A binder for this site on a DUF6908 domain-containing protein from Bacteroidales faced a mixed chemical problem. The target's strands displayed aromatic and aliphatic side chains beside charged ones, so covering the greasy patches meant also finding partners for nearby charges. All structures and binding effects described here were inferred by computation, not observed in experiments.

Target sequence: MKTLDRKAAEIFRALLALQTTKIDNSDGTYMPVYLELIGRIDNYNFFSLAHYGQQNGDAMRDPEMLFALHKETQQFIPYYYRNDYCGIEQNSVKWSEDGIALNPRLQAEHTTFANQWLRNIAAQQGIL

Starting minibinder, 92 residues: GRVIRRLSGEYDVSDGEPRLLVLRRWSQENPIPSAAVLNLSRVESGEERIKEVFEDGSVLTLRAVREGDIIRYDVELESPVPTRLTARIIPL

Structure prediction before any mutation:
């Protein structure tokens, strides 16, 4: 499984250090960033990172990505992507009792996207 | 057998600040993606309904009703495995 590169991981940690669910440092120029701890399992903390848009009053994930943070290595594993505007929902890692089911190509694509997305967020929100 | 989880609550929207209701389902072995989101600021008189059908066959139904400045919501999750259902209200 691929993990976030060093810069993207630093940006994610900087977002976490703000200790807020909604990050909006651009006074509405750019979409706010929503960050949520969604669960803890064994050596992992799980997070949601999202932009929310609106379509006809409906909240739209644009996108939402999920990340597993390994507590010992401090590496982030992107494993889920959803975009309500495009009708896309993708699981690149599925966790089960029998182990994990990995789509290596899709998981690498999620990691590539997340690396760039976090850099965009940092620039837009003045992080790091 | 399928397992049913229910959750309900209410939220006072009189301050006029937009709020997002985020419903999530998950288990300790299987972190499952967000279940549904609802912009509470857009719940008008009458009833709002959301139905989500998930890849694993789970079905979530959310009903929200506005009575004055109070939003009341009821959630039912029917799933093929035991799943935890949580609700969080965040600033939008």
């Amino acid at each position: 499984m691929k993990t976030l590169d060093r810069k993207a991981a630093e940006i994610f940690r900087a977002l976490l250090a703000l200790q807020t669910t909604k990050i909006d440092n651009s006074d509405g120029t750019y979409m706010p960033v929503y960050l949520e701890l969604i669960g803890r399992i064994d050596n992992y903390n799980f997070f949601s990172l999202a932009h929310y848009g609106q379509q006809n009053g409906d909240a739209m994930r644009d996108p939402e990505m999920l990340f597993a943070l390994h507590k010992e290595t401090q590496q982030f594993i992107p494993y889920y992507y959803r975009n309500d505007y495009c009708g896309i929902e993708q699981n690149s890692v599925k966790w089960s009792e029998d182990g994990i089911a990995l789509n290596p190509r899709l998981q690498a694509e999620h990691t590539t996207f997340a690396n760039q997305w976090l850099r965009n967020i940092a620039a837009q929100q003045g992080i790091l | 057998g399928r397992v049913i989880r229910r959750l309900s609550g209410e939220y006072d929207v009189s301050d006029g600040e937009p709020r997002l209701l985020v419903l999530r389902r998950w288990s300790q072995e299987n972190p499952i993606p967000s279940a549904a989101v609802l912009n509470l600021s857009r719940v008008e008189s009458g009833e709002e309904r959301i139905k989500e059908v998930f890849e694993d066959g789970s079905v979530l139904t959310l009903r929200a009703v506005r009575e004055g400045d109070i939003i009341r919501y009821d959630v039912e999750l029917e799933s093929p495995v035991p799943t935890r259902l949580t609700a969080r209200i965040i600033p939008l």

A script chose the changes, making each mutant from the template, the best design up to that point, against which it was then judged. Residues belong to the binder unless labelled as the target's.

## Mutant 1

The first changes were E29N, V37M and E44P. Loop residue E29 had touched target E97, V37 on strand 4 had rested on target A59, and E44 had no lasting partner. The combination was expected to enhance affinity and became the template. N29 lost its contact, while M37 reached target Y52, A59 and R61. The longer, flexible methionine plausibly filled this patch better, although its contribution was not isolated.

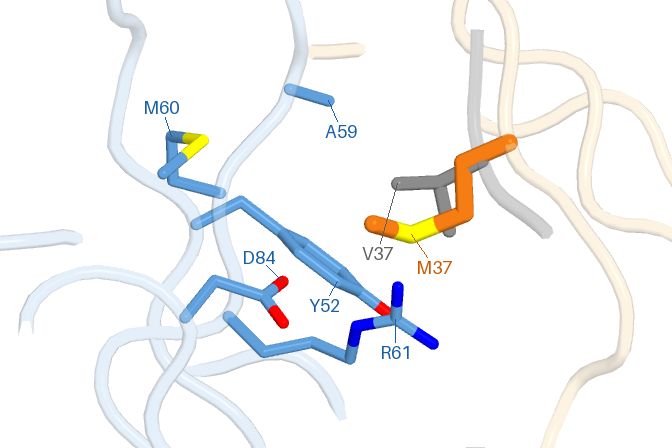
V37M beside target Y52, A59 and R61, with the old side chain gray, the new orange and target residues blue. Dashes in these pictures mark polar contacts in a single prediction; the text follows the consensus of the predictions, so the two can differ.

## Mutant 2

L20R and S27P altered strand 2, and P31V strand 3. L20 had leaned on target Y52 and A59, and P31 on target F46; S27 had no steady contact. The set was predicted to be strongly deleterious. No reliable complex emerged, perhaps because proline disrupted the strand's hydrogen bonding or arginine brought charge to a nonpolar contact.

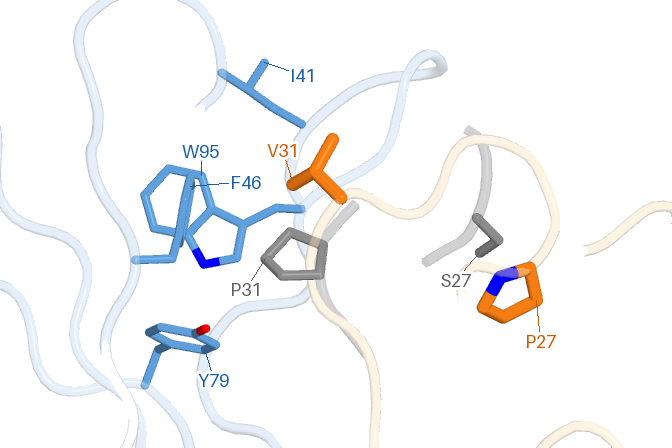
P31V and S27P near target I41, F46, Y79 and W95.

## Mutant 3

Next came N29T, N30T and L92D. N29 had been free of the target, N30 had grazed target K94 and W95, and the terminal L92 had hydrogen-bonded through its backbone to target K22 and Y34. These changes were expected to hurt badly. The binder could not be placed with confidence, leaving the cause unresolved.

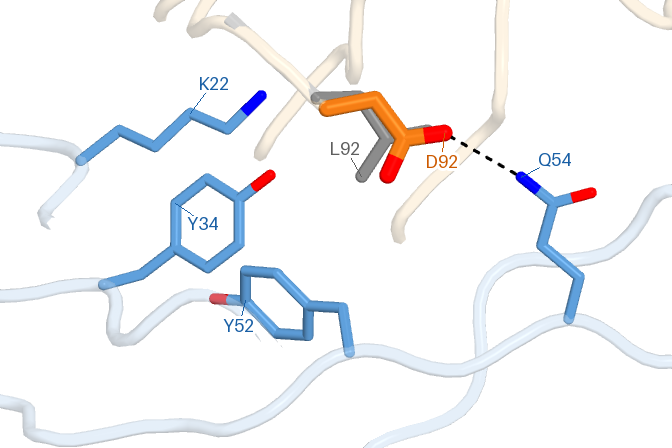
L92D with target K22, Y34, Y52 and Q54.

## Mutant 4

R24K accompanied E55N and L92F. From strand 2, R24 had formed salt bridges with target E36 and E64, hydrogen-bonded to target S48 and touched target I38. L92 had supplied its backbone bonds, and E55 no steady contact. Affinity was expected to be sharply reduced. The pose was uncertain; lysine may have been a poor substitute for arginine's broad array of hydrogen-bond donors.

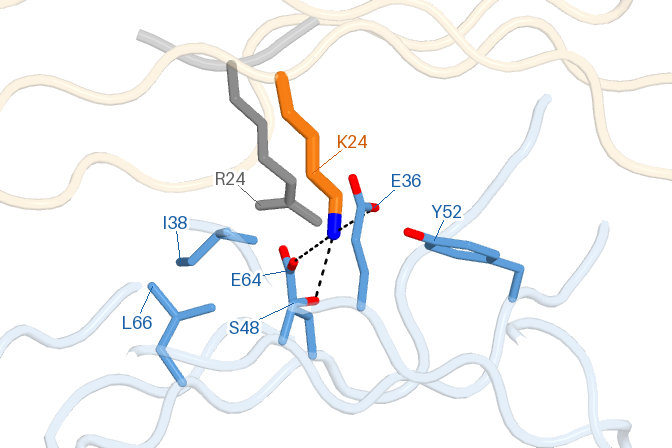
R24K among target E36, I38, S48 and E64.

## Mutant 5

N30T and L92E replaced the asparagine near target K94 and W95 and the leucine bonded to target K22 and Y34. The pair was far inferior by the score and gave no dependable pose. An acid might have suited the aromatic surroundings of position 92 poorly, but N30T, shared with mutant 3, was equally suspect.

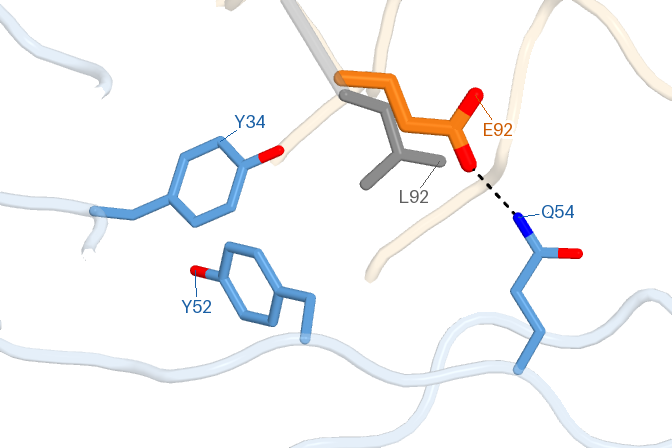
L92E beside target Y34, Y52 and Q54.

## Mutant 6

M37A shortened the side chain spanning target Y52, A59 and R61, while L92V trimmed the backbone-bonded terminus. Together they were predicted to be highly deleterious. No trustworthy arrangement was found. Alanine probably could not cover methionine's patch, though valine might also have contributed.

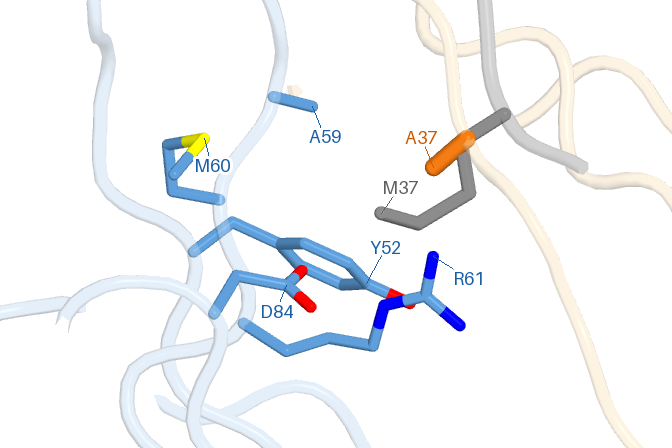
M37A facing target Y52, A59 and R61.

## Mutant 7

This mutant combined Q28A, N30D and I70T. Q28 had brushed target E97, and N30 target K94 and W95, while I70 on strand 7 had no partner. The changes were expected to reduce affinity greatly. A28 lost its contact and D30 only skimmed target W95, differences too small to explain the result.

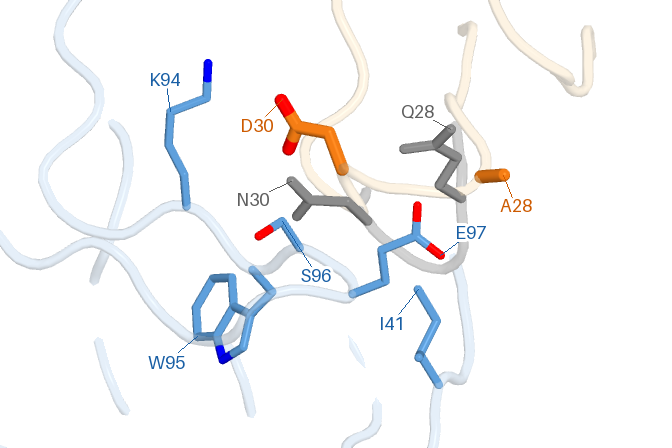
N30D and Q28A near target K94, W95 and E97.

## Mutant 8

R24K returned with E55Q, replacing the arginine that bridged target E36 and E64 and an unengaged loop glutamate. The mutant was much inferior by the score, with no credible pose. Since only R24 had held the target steadily, its loss was the likelier cause.

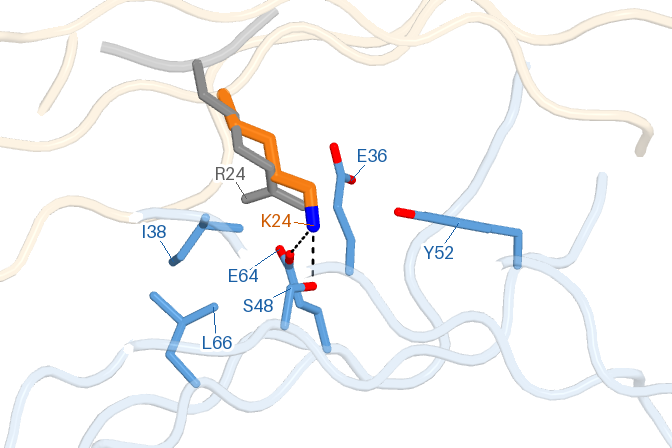
R24K with target E36, S48, E64 and L66.

## Mutant 9

Here R24K was paired with L92V, altering both the bridge to target E36 and E64 and the terminus at target K22 and Y34. This was expected to hurt severely. K24 kept the salt bridges and hydrogen bond but left target I38. V92 lost its backbone bonds and lay against target Y52 and G53, and W26 lost target I41. Preserving charge pairs was apparently not enough.

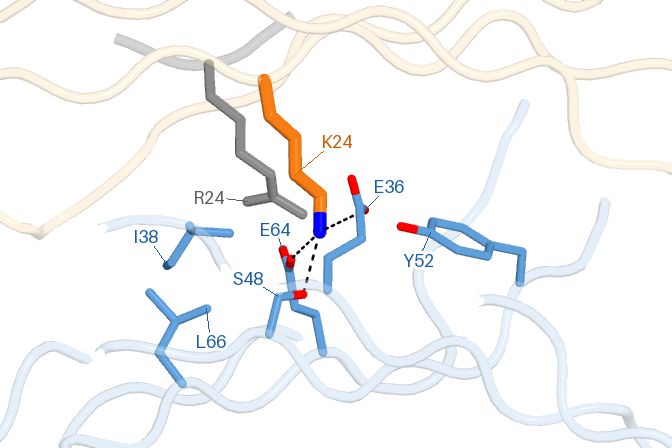
R24K beside target E36, I38, S48 and E64.

## Mutant 10

L20V, N30L and L92F changed residues that had met target Y52 and A59, target K94 and W95, and target K22 and Y34, respectively. The result was inferior by the score. L30 spread over target I41, F46, W95 and S96, and F92 added target Y52, Q54 and A59, but V20 no longer reached target Y52. More contacts did not make a better prediction, possibly because leucine's reach at position 20 mattered more.

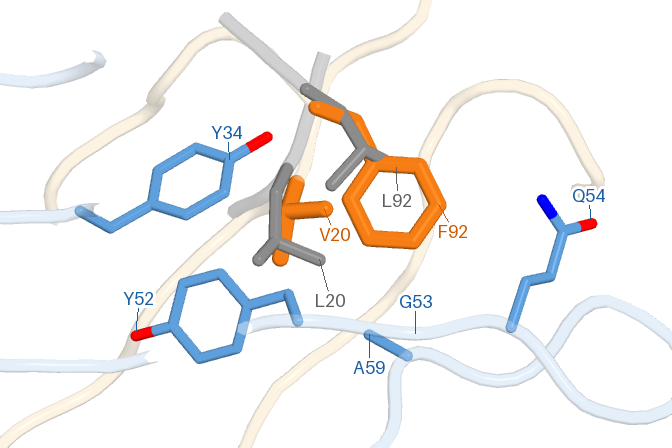
L92F and L20V around target Y34, Y52, Q54 and A59.

## Mutant 11

V22I on strand 2, I32G on strand 3 and E55D in a loop all replaced residues without steady target contacts. They were predicted to be beneficial and were carried forward. I22 reached target Y52, G32 lightly met target I38 and L66, and S34 gained a backbone hydrogen bond to target E64. Isoleucine's extra carbon or glycine's flexibility may have let the surfaces settle closer.

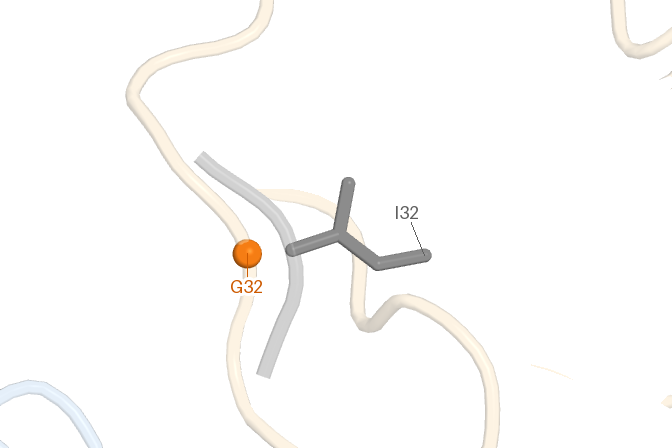
I32G, with no target residue near enough to draw.

## Mutant 12

The next set was L20D, S27P and P31V. L20 had covered target Y52 and A59, P31 had met target I38 and F46, and S27 had been unengaged. A large reduction in affinity was expected, and no pose was reliable. As in mutant 2, charge at position 20 and proline within a strand were plausible, unseparated liabilities.

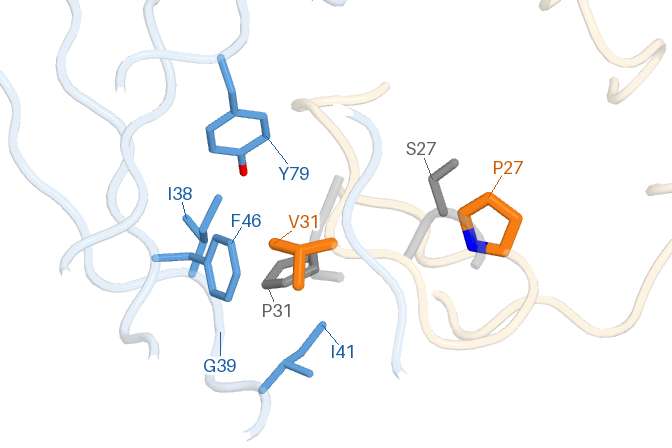
P31V and S27P by target I38, I41 and F46.

## Mutant 13

I22W, R24G and R88F were made together. I22 had touched target Y52, R24 had bridged target E36 and E64, and R88 on strand 8 had bonded to target T21 and E36. The trio was predicted to be severely deleterious. Placement was uncertain, but removing both arginines probably left the target's acids without partners.

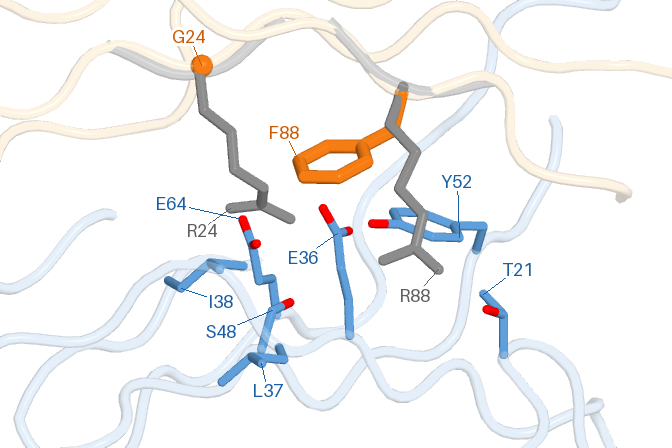
R24G and R88F laid onto the template's pose, near target T21, E36 and E64.

## Mutant 14

W26D and P31H came with F54P. W26 had lain on target G39 and I41, and P31 on target I38 and F46; F54 on strand 5 had no target partner. The changes were expected to hurt. D26 merely grazed target I38, while H31 met target I41 and F46 and formed a backbone bond to target Y79. Losing tryptophan's broad nonpolar face, or straining a strand with proline, could have accounted for this.

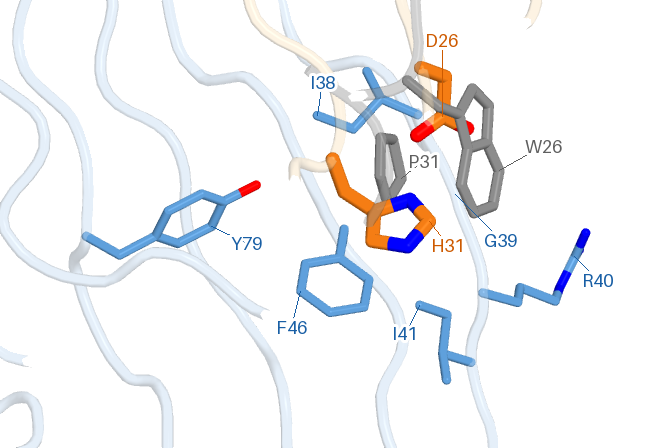
P31H and W26D with target I38, I41, F46 and Y79.

## Mutant 15

G1E, L7V and I89V affected the amino terminus and strands 1 and 8, at positions without steady target contacts. They were predicted to be roughly neutral, and the template was kept. The new residues also stayed unengaged, which probably explained the indifference, although N29 gained a hydrogen bond to target E97.

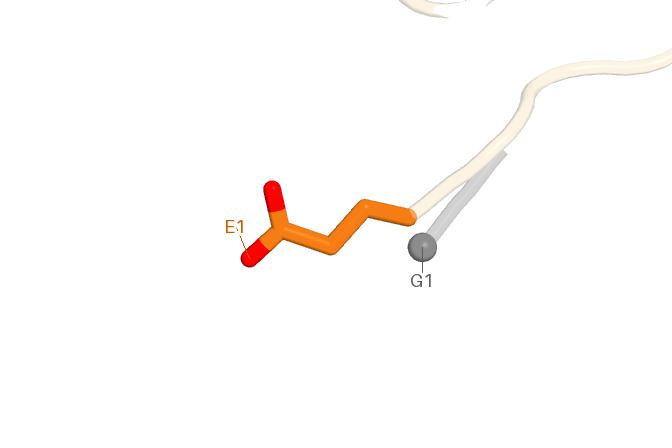
G1E, with no target residue within drawing distance.

## Mutant 16

E17K reversed an unengaged loop charge, and P31L replaced the proline on target I38 and F46. The pair was superior by the score and became the template. L31 nestled against target F46, Y79 and W95 and made a backbone hydrogen bond to target Y79, although P33, S34 and P91 each lost a contact. K17 found no partner, so leucine's fit among the aromatic rings seemed the likelier explanation.

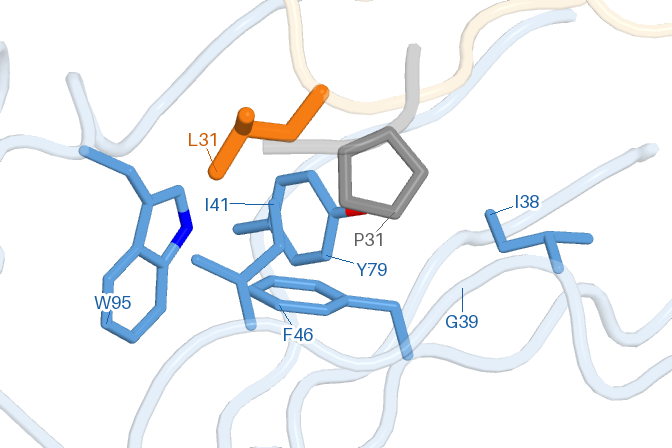
P31L among target F46, Y79 and W95.

## Mutant 17

Q28P, L31P and M37R followed. Q28 had skimmed target W95, L31 had occupied the aromatic cluster, and M37 had covered target Y52, A59 and R61. The mutant was expected to reduce affinity substantially. P28 made no contact, and P31 lost target W95 but kept the backbone bond. R37 formed a salt bridge with target D84 yet sat close to target R61, so repulsion may have compounded the lost nonpolar packing.

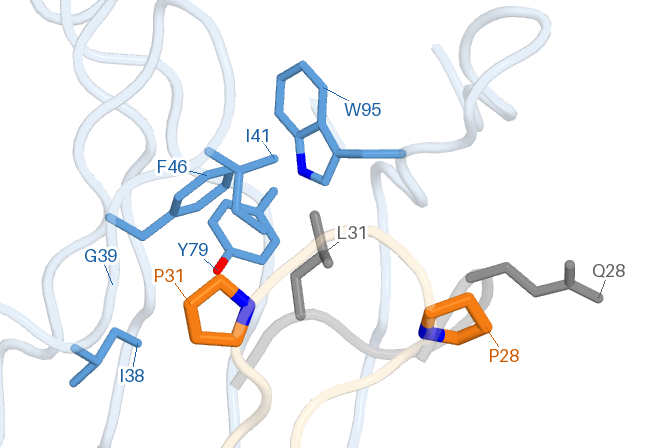
L31P and Q28P near target F46, Y79 and W95.

## Mutant 18

This mutant carried I22L, Q28Y and R88H. I22 had lightly touched target E36 and Y52, Q28 had grazed target W95, and R88 had formed a salt bridge with target E36. By the score it was far inferior. The binder shifted, Y28 met target E97, and L92 lost its bond to target Y34. The mostly uncharged H88 hydrogen-bonded to target E36 without the salt bridge, a likely cost.

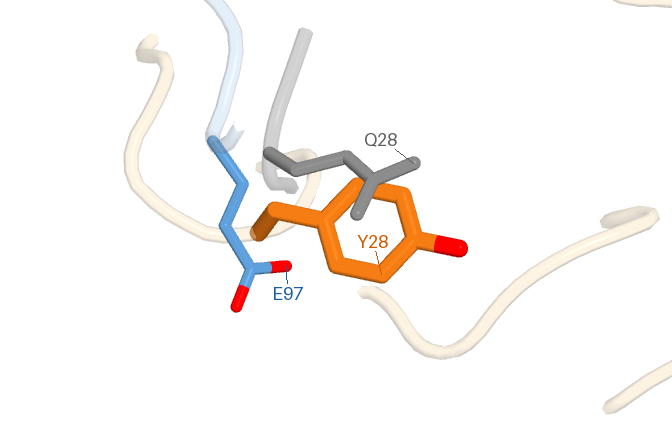
Q28Y beside target E97, with the old binder laid onto the new pose.

## Mutant 19

L31Q and L92K put polar side chains where leucines had lain against target F46, Y79 and W95, and against target Y34. The pair was predicted to be deleterious. Both positions kept their backbone bonds, and Q31 added a hydrogen bond to the backbone of target W95, but packing against target F46 and Y34 disappeared. These rings seemed to prefer nonpolar neighbours.

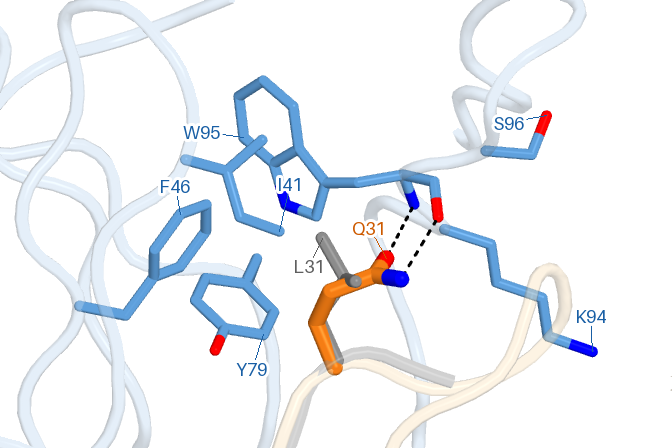
L31Q with target F46, Y79 and W95.

## What the predictions favored

Mutant 16 was the best design, far superior to the start by the score and modelled with a confident interface. It carried E17K, V22I, E29N, P31L, I32G, V37M, E44P and E55D.

Final sequence: GRVIRRLSGEYDVSDGKPRLLILRRWSQNNLGPSAAMLNLSRVPSGEERIKEVFDDGSVLTLRAVREGDIIRYDVELESPVPTRLTARIIPL

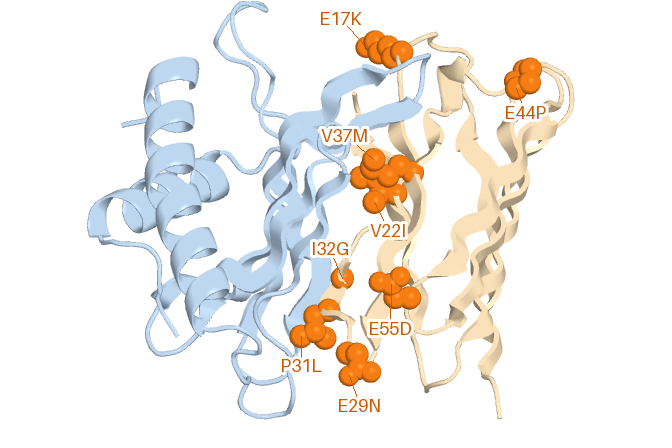
The final complex, target pale blue and binder pale orange, with side chains that differ from the start as orange spheres.

Because changes always came in groups, preferences at single positions remained inferences. The predictions favored arginine at 24, facing target E36 and E64, and at 88, facing target E36, with S34 hydrogen-bonding to target R61 and E64. Around this polar centre they favored nonpolar cover: L20 and M37 over target Y52 and A59, W26 over target I38, I41 and F46, L31 among target F46, Y79 and W95, and P33 on target Y80. I90 and L92 covered target Y34, with the terminal backbone bonded to target K22 and Y34.

The predictions disfavored mutants that replaced either arginine, even with lysine at 24, shortened residue 20 or 37, introduced proline into strands, exchanged L92, or put charged or polar side chains on the nonpolar patches.